# Shaping a nanobody against a PepSY domain-containing protein

The surface this nanobody covers is a helix and a neighboring loop on a PepSY domain-containing protein from Hyphomicrobiales. Alanines and a methionine form a nonpolar patch, bordered by glutamates and a lysine. All structures and binding effects here are computed, and none has been tested experimentally.

Target sequence: MIRSITASAIFASTALFAGAAFADGRPPTAEETTAVTAALTKAGFSKWGKVEFEDGKWEVDDAIGADGKKYDVDLSATDMSVIKQKIDND

Starting nanobody: EVQLVESGGGLVQPGGSLRLSCAASGFDFLFFIMSWVRQAPGKGLEWIGRIGVAGTALYNPSLQSLVTISRDNSKNTLYLQMNSLRAEDTATYYCARFNFATRELDYWGQGTTVTVSS

The two are predicted to dock like this:
Amino acid sequence: MIRSITASAIFASTALFAGAAFADGRPPTAEETTAVTAALTKAGFSKWGKVEFEDGKWEVDDAIGADGKKYDVDLSATDMSVIKQKIDND
Amino acid sequence: EVQLVESGGGLVQPGGSLRLSCAASGFDFLFFIMSWVRQAPGKGLEWIGRIGVAGTALYNPSLQSLVTISRDNSKNTLYLQMNSLRAEDTATYYCARFNFATRELDYWGQGTTVTVSS
Repeated sequence: MIRSITASAIFASTALFAGAAFADGRPPTAEETTAVTAALTKAGFSKWGKVEFEDGKWEVDDAIGADGKKYDVDLSATDMSVIKQKIDND
Repeated sequence: EVQLVESGGGLVQPGGSLRLSCAASGFDFLFFIMSWVRQAPGKGLEWIGRIGVAGTALYNPSLQSLVTISRDNSKNTLYLQMNSLRAEDTATYYCARFNFATRELDYWGQGTTVTVSS
């Protein structure tokens, strides 16, 4: 029993890492979506794809800037400022 | 710096009405969910309600017939309209900003005091 519990603890640790490997952020709620939409619109983006919350940020895929180019954008979930804007060069 | 400054408190008779204001600065007010919270003397904090970015308010069910929350994004100002005030509504009233990252209220004003008394 004790040795099986120890092995289970190792599996539990592995399961926790597997849970961490499921590291896609969560989707926004309806209220959060409204706030992200307002912030992205004011920043000059006209449309975007997936929005996820992760590590205190809104991670936004495929945001179309005023220049018509595609960006990956991070917003601070604390103050809703753009903290990263990287052209998607694929 | 983030600042929230409440105003409009004072002495009011029972049955009266009062409108409180909260002037916001140092952040983009229009992006934030804003809340009103009160604390009666010798009591804990009581959540009054919040107003979303689109202007939809959600209230503490025990208070919803007495209060209305609104916002004016062009003036960076949050409002609390209170009606039919009673002695039990005597409290310090605070506005606060919701933090999406923590899902808590992160910045609070200094409060404005409302006293309901004959």

Numbering runs sequentially along each chain, without an antibody scheme. Each variant makes one swap in the incumbent, the best design so far, within the binder's recognition loops CDR1, CDR2 and CDR3.

## 1. V53→Y

Put simply, V53→Y is predicted to make this binder stick less tightly. In CDR2, V53 rests against T34 and A35 of the target helix. The tyrosine variant has no reliable modeled placement, so crowding by the larger ring is only a guess. Valine stays.

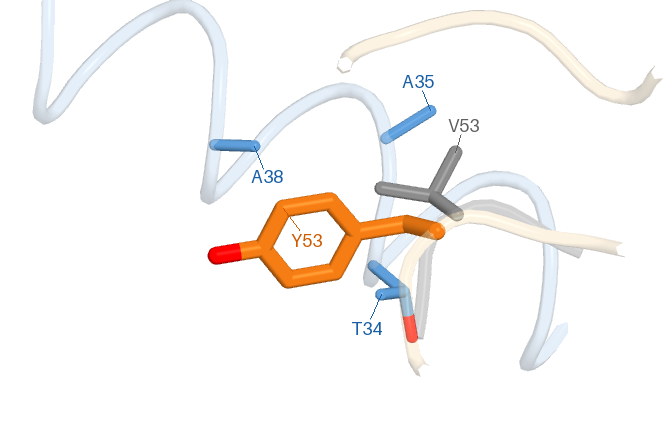
V53→Y overlaid on the earlier pose, with the old side chain gray, the new one orange and target T34, A35 and A38 blue. These views use one predicted model apiece and draw its polar contacts as dashes; some don't hold up in repeat predictions, and the text doesn't count them.

## 2. D106→Y

With D106→Y, the binder is expected to bind far less tightly. D106 in CDR3 has no consistent target contact, and the variant cannot be positioned with confidence. The contacts leave this loss unexplained.

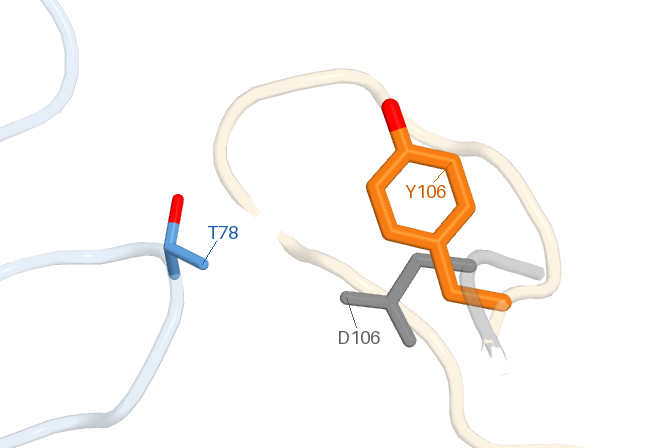
D106→Y overlaid on the earlier pose, with target T78.

## 3. A101→P

Once A101→P is present, the binder's predicted hold loosens sharply. A101 in CDR3 lies against target A77, and their backbones share a hydrogen bond. No dependable arrangement emerges with proline, whose rigid ring and missing amide hydrogen may disrupt that pairing.

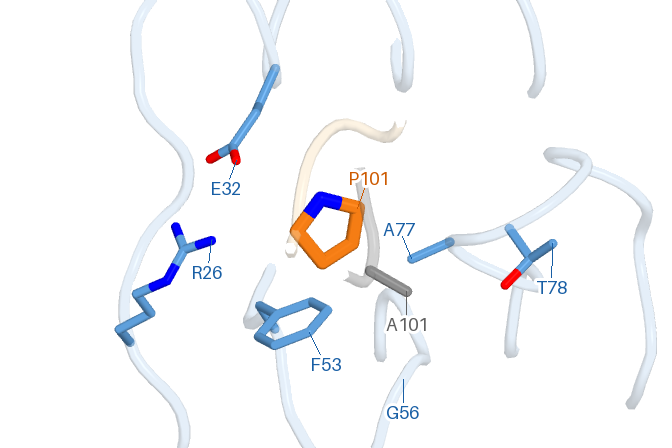
A101→P overlaid on the earlier pose, with target residues including F53, G56, A77 and T78.

## 4. F100→W

Here's the takeaway for F100→W: predicted binding deteriorates. F100 in CDR3 spans the target's helix and loop, touching E32, A35, A77 and M80. The variant's placement is uncertain, but tryptophan may be too broad for this space.

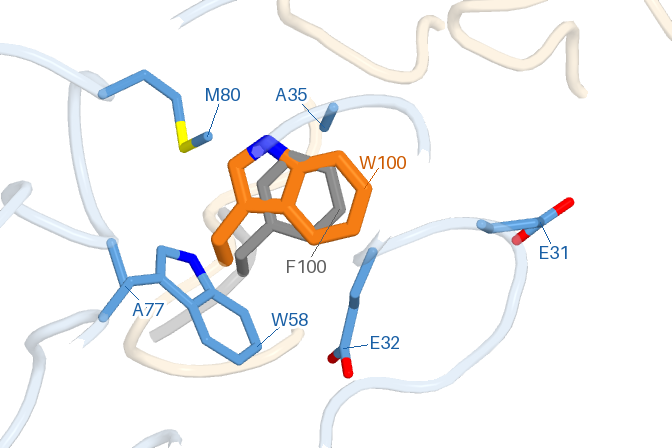
F100→W overlaid on the earlier pose, with target residues including E32, A35, A77 and M80.

## 5. F31→L

Note that F31→L improves predicted affinity. In CDR1, F31 touches target A38, A39, K42 and M80. Leucine keeps all but K42, the binder shifts, and binder D28 now lies against that lysine, its salt-bridge partner. A smaller hydrophobic side chain may let the loop settle better. This variant becomes the incumbent.

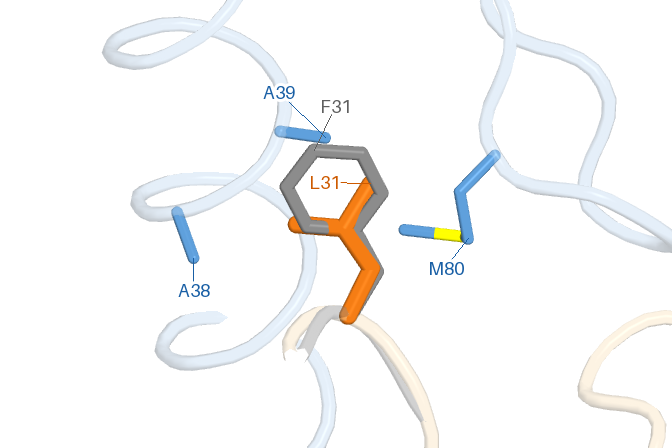
F31→L with the old binder overlaid on the new pose, beside target A38, A39 and M80.

## 6. L31→T

The binder bearing L31→T is predicted to fall far short of the incumbent. Leucine covers target A38, A39 and M80, whereas threonine yields no convincing complex. A short, partly polar side chain probably covers this nonpolar patch poorly.

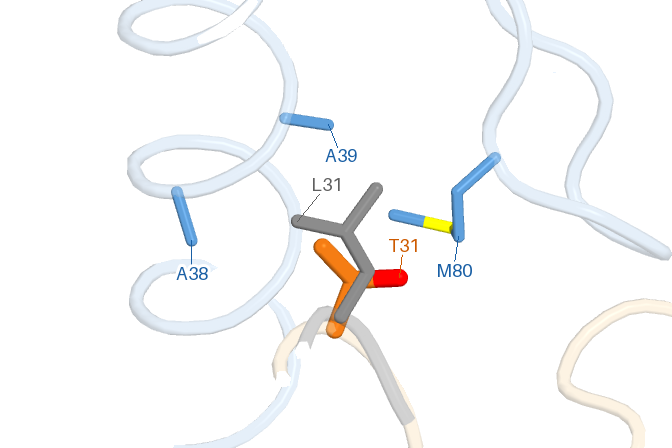
L31→T beside target A38, A39 and M80.

## 7. A101→F

Put simply, A101→F makes the modeled binder stick much less tightly. Alanine's close fit against target A77 gives way to an uncertain binding position. Where two backbones approach so closely, an aromatic ring is probably hard to accommodate.

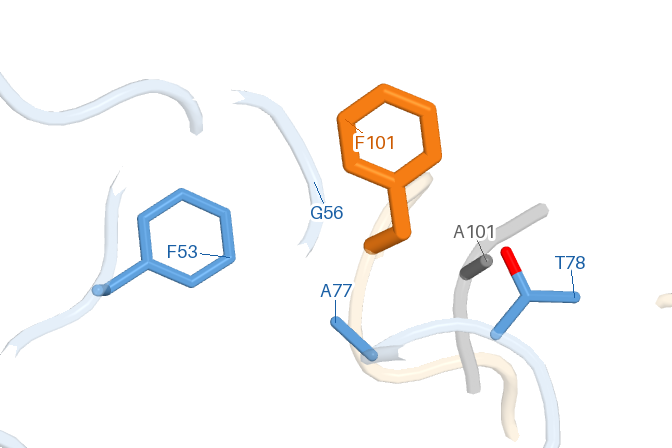
A101→F with target F53, G56, A77 and T78.

## 8. D106→L

With D106→L, the binder is expected to bind less tightly. In this incumbent, D106 only grazes target T78. Leucine makes a backbone hydrogen bond with target R3, and binder R97 gains a hydrogen bond to the backbone of target T78. These gains do not explain the decline. Since tyrosine also fares poorly, the aspartate may help shape CDR3.

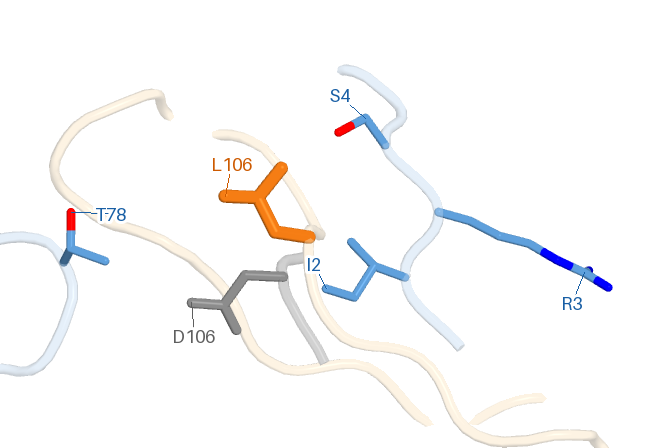
D106→L with target I2, R3, S4 and T78.

## 9. F100→Y

Provided F100→Y is present, the binder's predicted hold tightens. The ring keeps its contacts with target A35, A77 and M80, and the incumbent's backbone hydrogen bond from this position to target A77 persists. The binder repositions, and the ring loses contact with target E32. A hydroxyl may suit the patch's polar border, though no new bond confirms this. Y100 joins L31 in the incumbent.

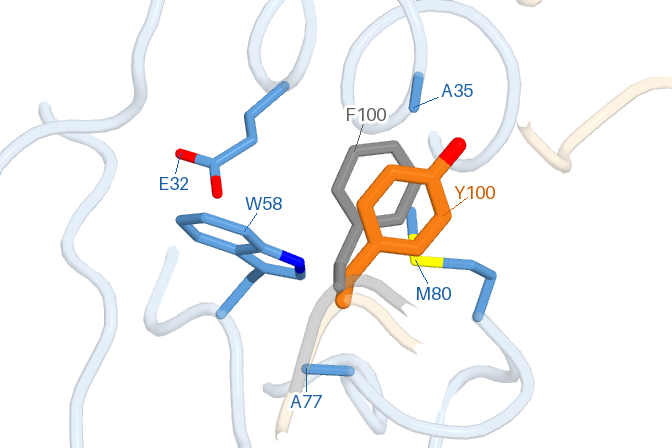
F100→Y among target E32, A35, W58, A77 and M80.

## 10. L58→Y

The takeaway for L58→Y is that computed binding improves. In CDR2, leucine leans on target I10, while tyrosine only brushes target E31. So faint a contact does not account for the gain, but Y58 is carried forward.

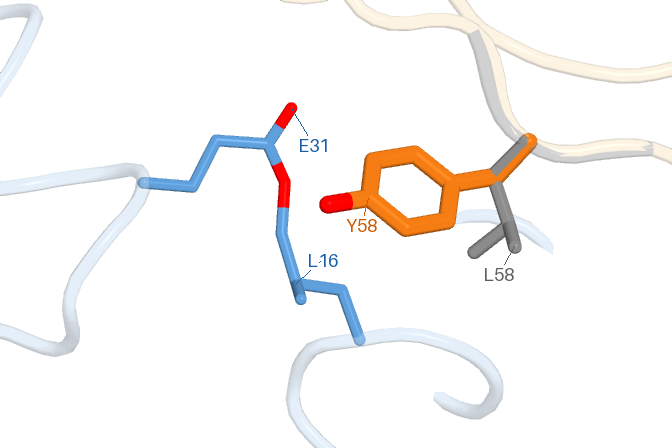
L58→Y with the old binder overlaid on the new pose, showing target L16 and E31.

## 11. T56→R

Note that T56→R leaves predicted affinity about as it is. Neither side chain at this CDR2 position engages the target consistently, so the added charge apparently finds no partner. The incumbent keeps threonine.

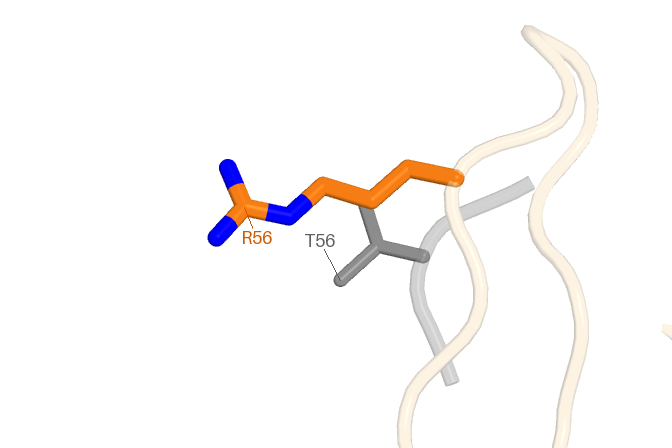
T56→R, with no target residue near enough to draw.

## 12. L31→F

The binder bearing L31→F is predicted to underperform the incumbent by a wide margin. Phenylalanine keeps leucine's contacts with target A38, A39 and M80 and reaches target K42 again, while binder D28 stops resting against that lysine. This mirrors variant 5 and suggests that the ring displaces a more useful contact.

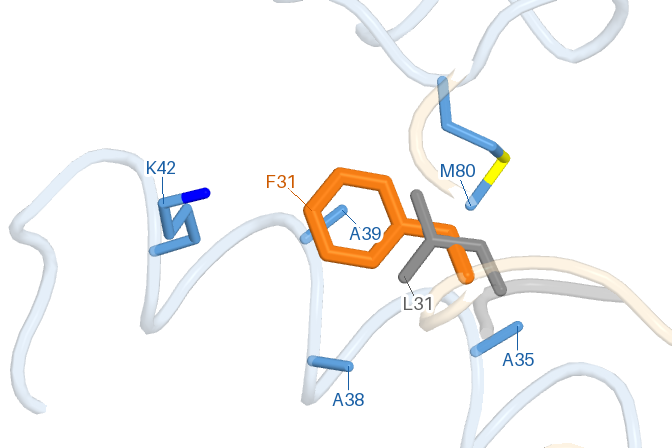
L31→F beside target A35, A38, A39, K42 and M80.

## 13. R103→G

Put simply, R103→G leaves the modeled binder sticking about as before. In CDR3, R103 forms a salt bridge with target E32 but also sits near the positive target R26. Glycine gives up both interactions, and the binder shifts. Attraction and repulsion may have roughly canceled. Arginine stays.

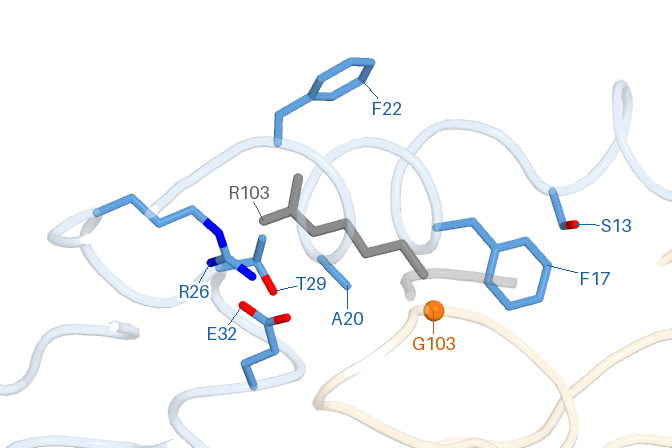
R103→G with target residues including R26, T29 and E32.

## 14. N99→L

With N99→L, the binder is expected to bind less tightly. Both side chains at this CDR3 position touch target T78, and binder R50 gains packing against target E31. The contacts offer no clear cause, though asparagine's polar amide may support the loop.

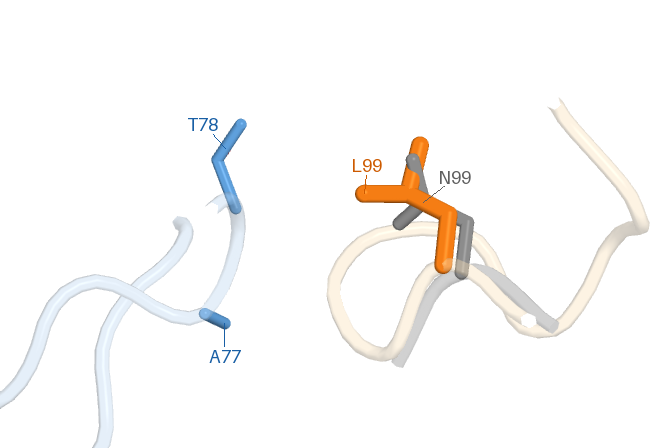
N99→L beside target A77 and T78.

## 15. R103→E

When R103→E is present, the binder's predicted hold loosens. Reversing the charge exchanges the partners: glutamate forms a salt bridge with target R26 and faces the like charge of target E32. Because glycine is tolerated, the new repulsion is a likelier cause than losing the old bridge.

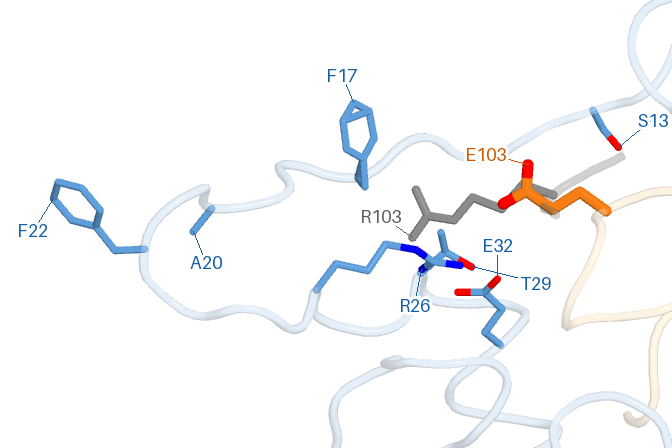
R103→E with target residues including R26, T29 and E32.

## 16. S35→N

Here's the takeaway for S35→N: predicted binding holds roughly steady. Neither serine nor asparagine at this CDR1 position makes lasting contact with the target, which fits the lack of effect. The incumbent is unchanged.

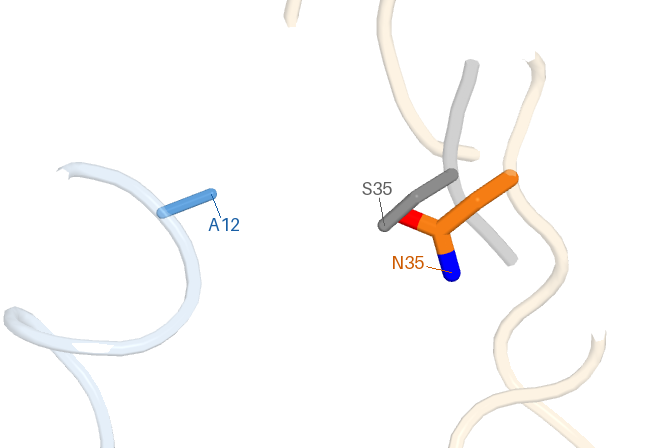
S35→N with target A12.

## 17. L31→D

Note that L31→D greatly weakens predicted affinity. Leucine sits on target A38, A39 and M80, but the aspartate variant finds no well-defined position. Burying a charge against nonpolar groups is costly, a likely reason here that agrees with the threonine result.

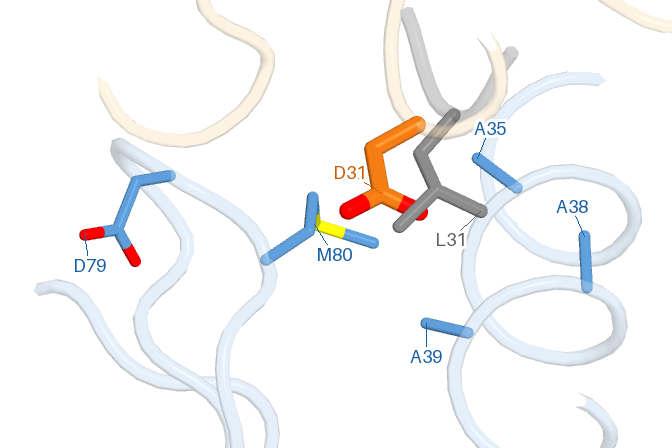
L31→D overlaid on the earlier pose, with target A35, A38, A39, D79 and M80.

## 18. A101→Y

The binder bearing A101→Y is predicted to trail far behind the incumbent. Tyrosine preserves alanine's contact and backbone hydrogen bond with target A77 and also reaches target F53 and G56, but the binder moves. Making room for the ring may cost more than the new contacts return.

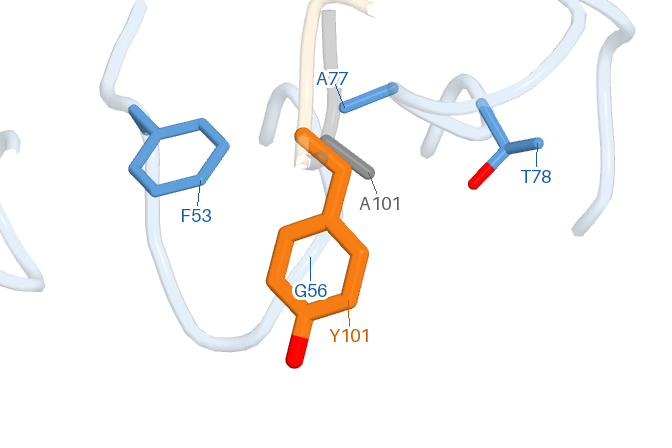
A101→Y with target F53, G56, A77 and T78.

## 19. A101→Q

Put simply, A101→Q is predicted to make this binder stick less tightly. Glutamine retains the interactions with target A77, touches target G56 and hydrogen-bonds to target T78, again with a shift in pose. Its flexibility may explain why it costs less than the rings do. Alanine stays.

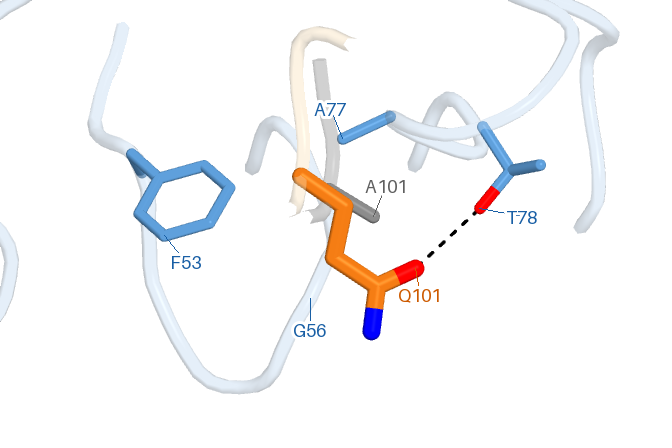
A101→Q with target F53, G56, A77 and T78.

## What this target wants from a binder

The best design combines F31→L, L58→Y and F100→Y. It is predicted to bind far better than the start, with a confidently modeled interface.

Final sequence: EVQLVESGGGLVQPGGSLRLSCAASGFDFLLFIMSWVRQAPGKGLEWIGRIGVAGTAYYNPSLQSLVTISRDNSKNTLYLQMNSLRAEDTATYYCARFNYATRELDYWGQGTTVTVSS

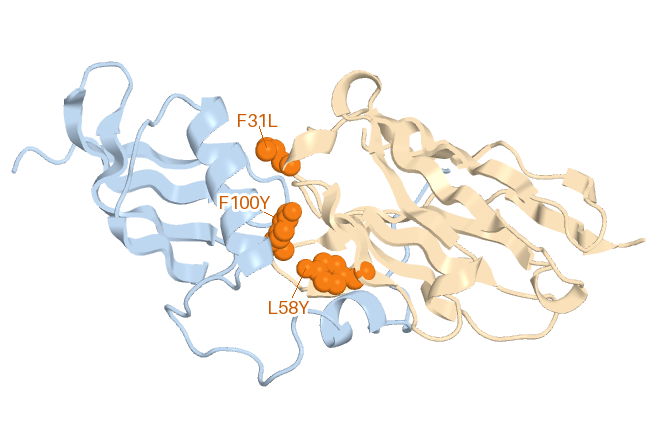
The final complex, with the target pale blue, the binder pale orange and the side chains changed from the start as orange spheres.

The predictions favor well-sized side chains on the target's nonpolar patch. Binder position 31 does best with leucine over target A38, A39 and M80, and worse with phenylalanine, threonine or aspartate. Position 100 prefers tyrosine against target A35, A77 and M80, while tryptophan is disfavored. Position 101 favors a small alanine and, like Y100, pairs its backbone with target A77.

Around this center, binder D28 and R50 form salt bridges with target K42 and E31, and binder F32 covers target T78, D79 and M80, although no swap tests these. The models also favor keeping binder V53, N99 and D106, and placing tyrosine at 58, for reasons the contacts leave open.

The predictions argue against bulk or proline at binder position 101, glutamate at 103, and hydrophobic replacements at 99 or 106. On this surface, added contacts alone are a poor guide to predicted affinity.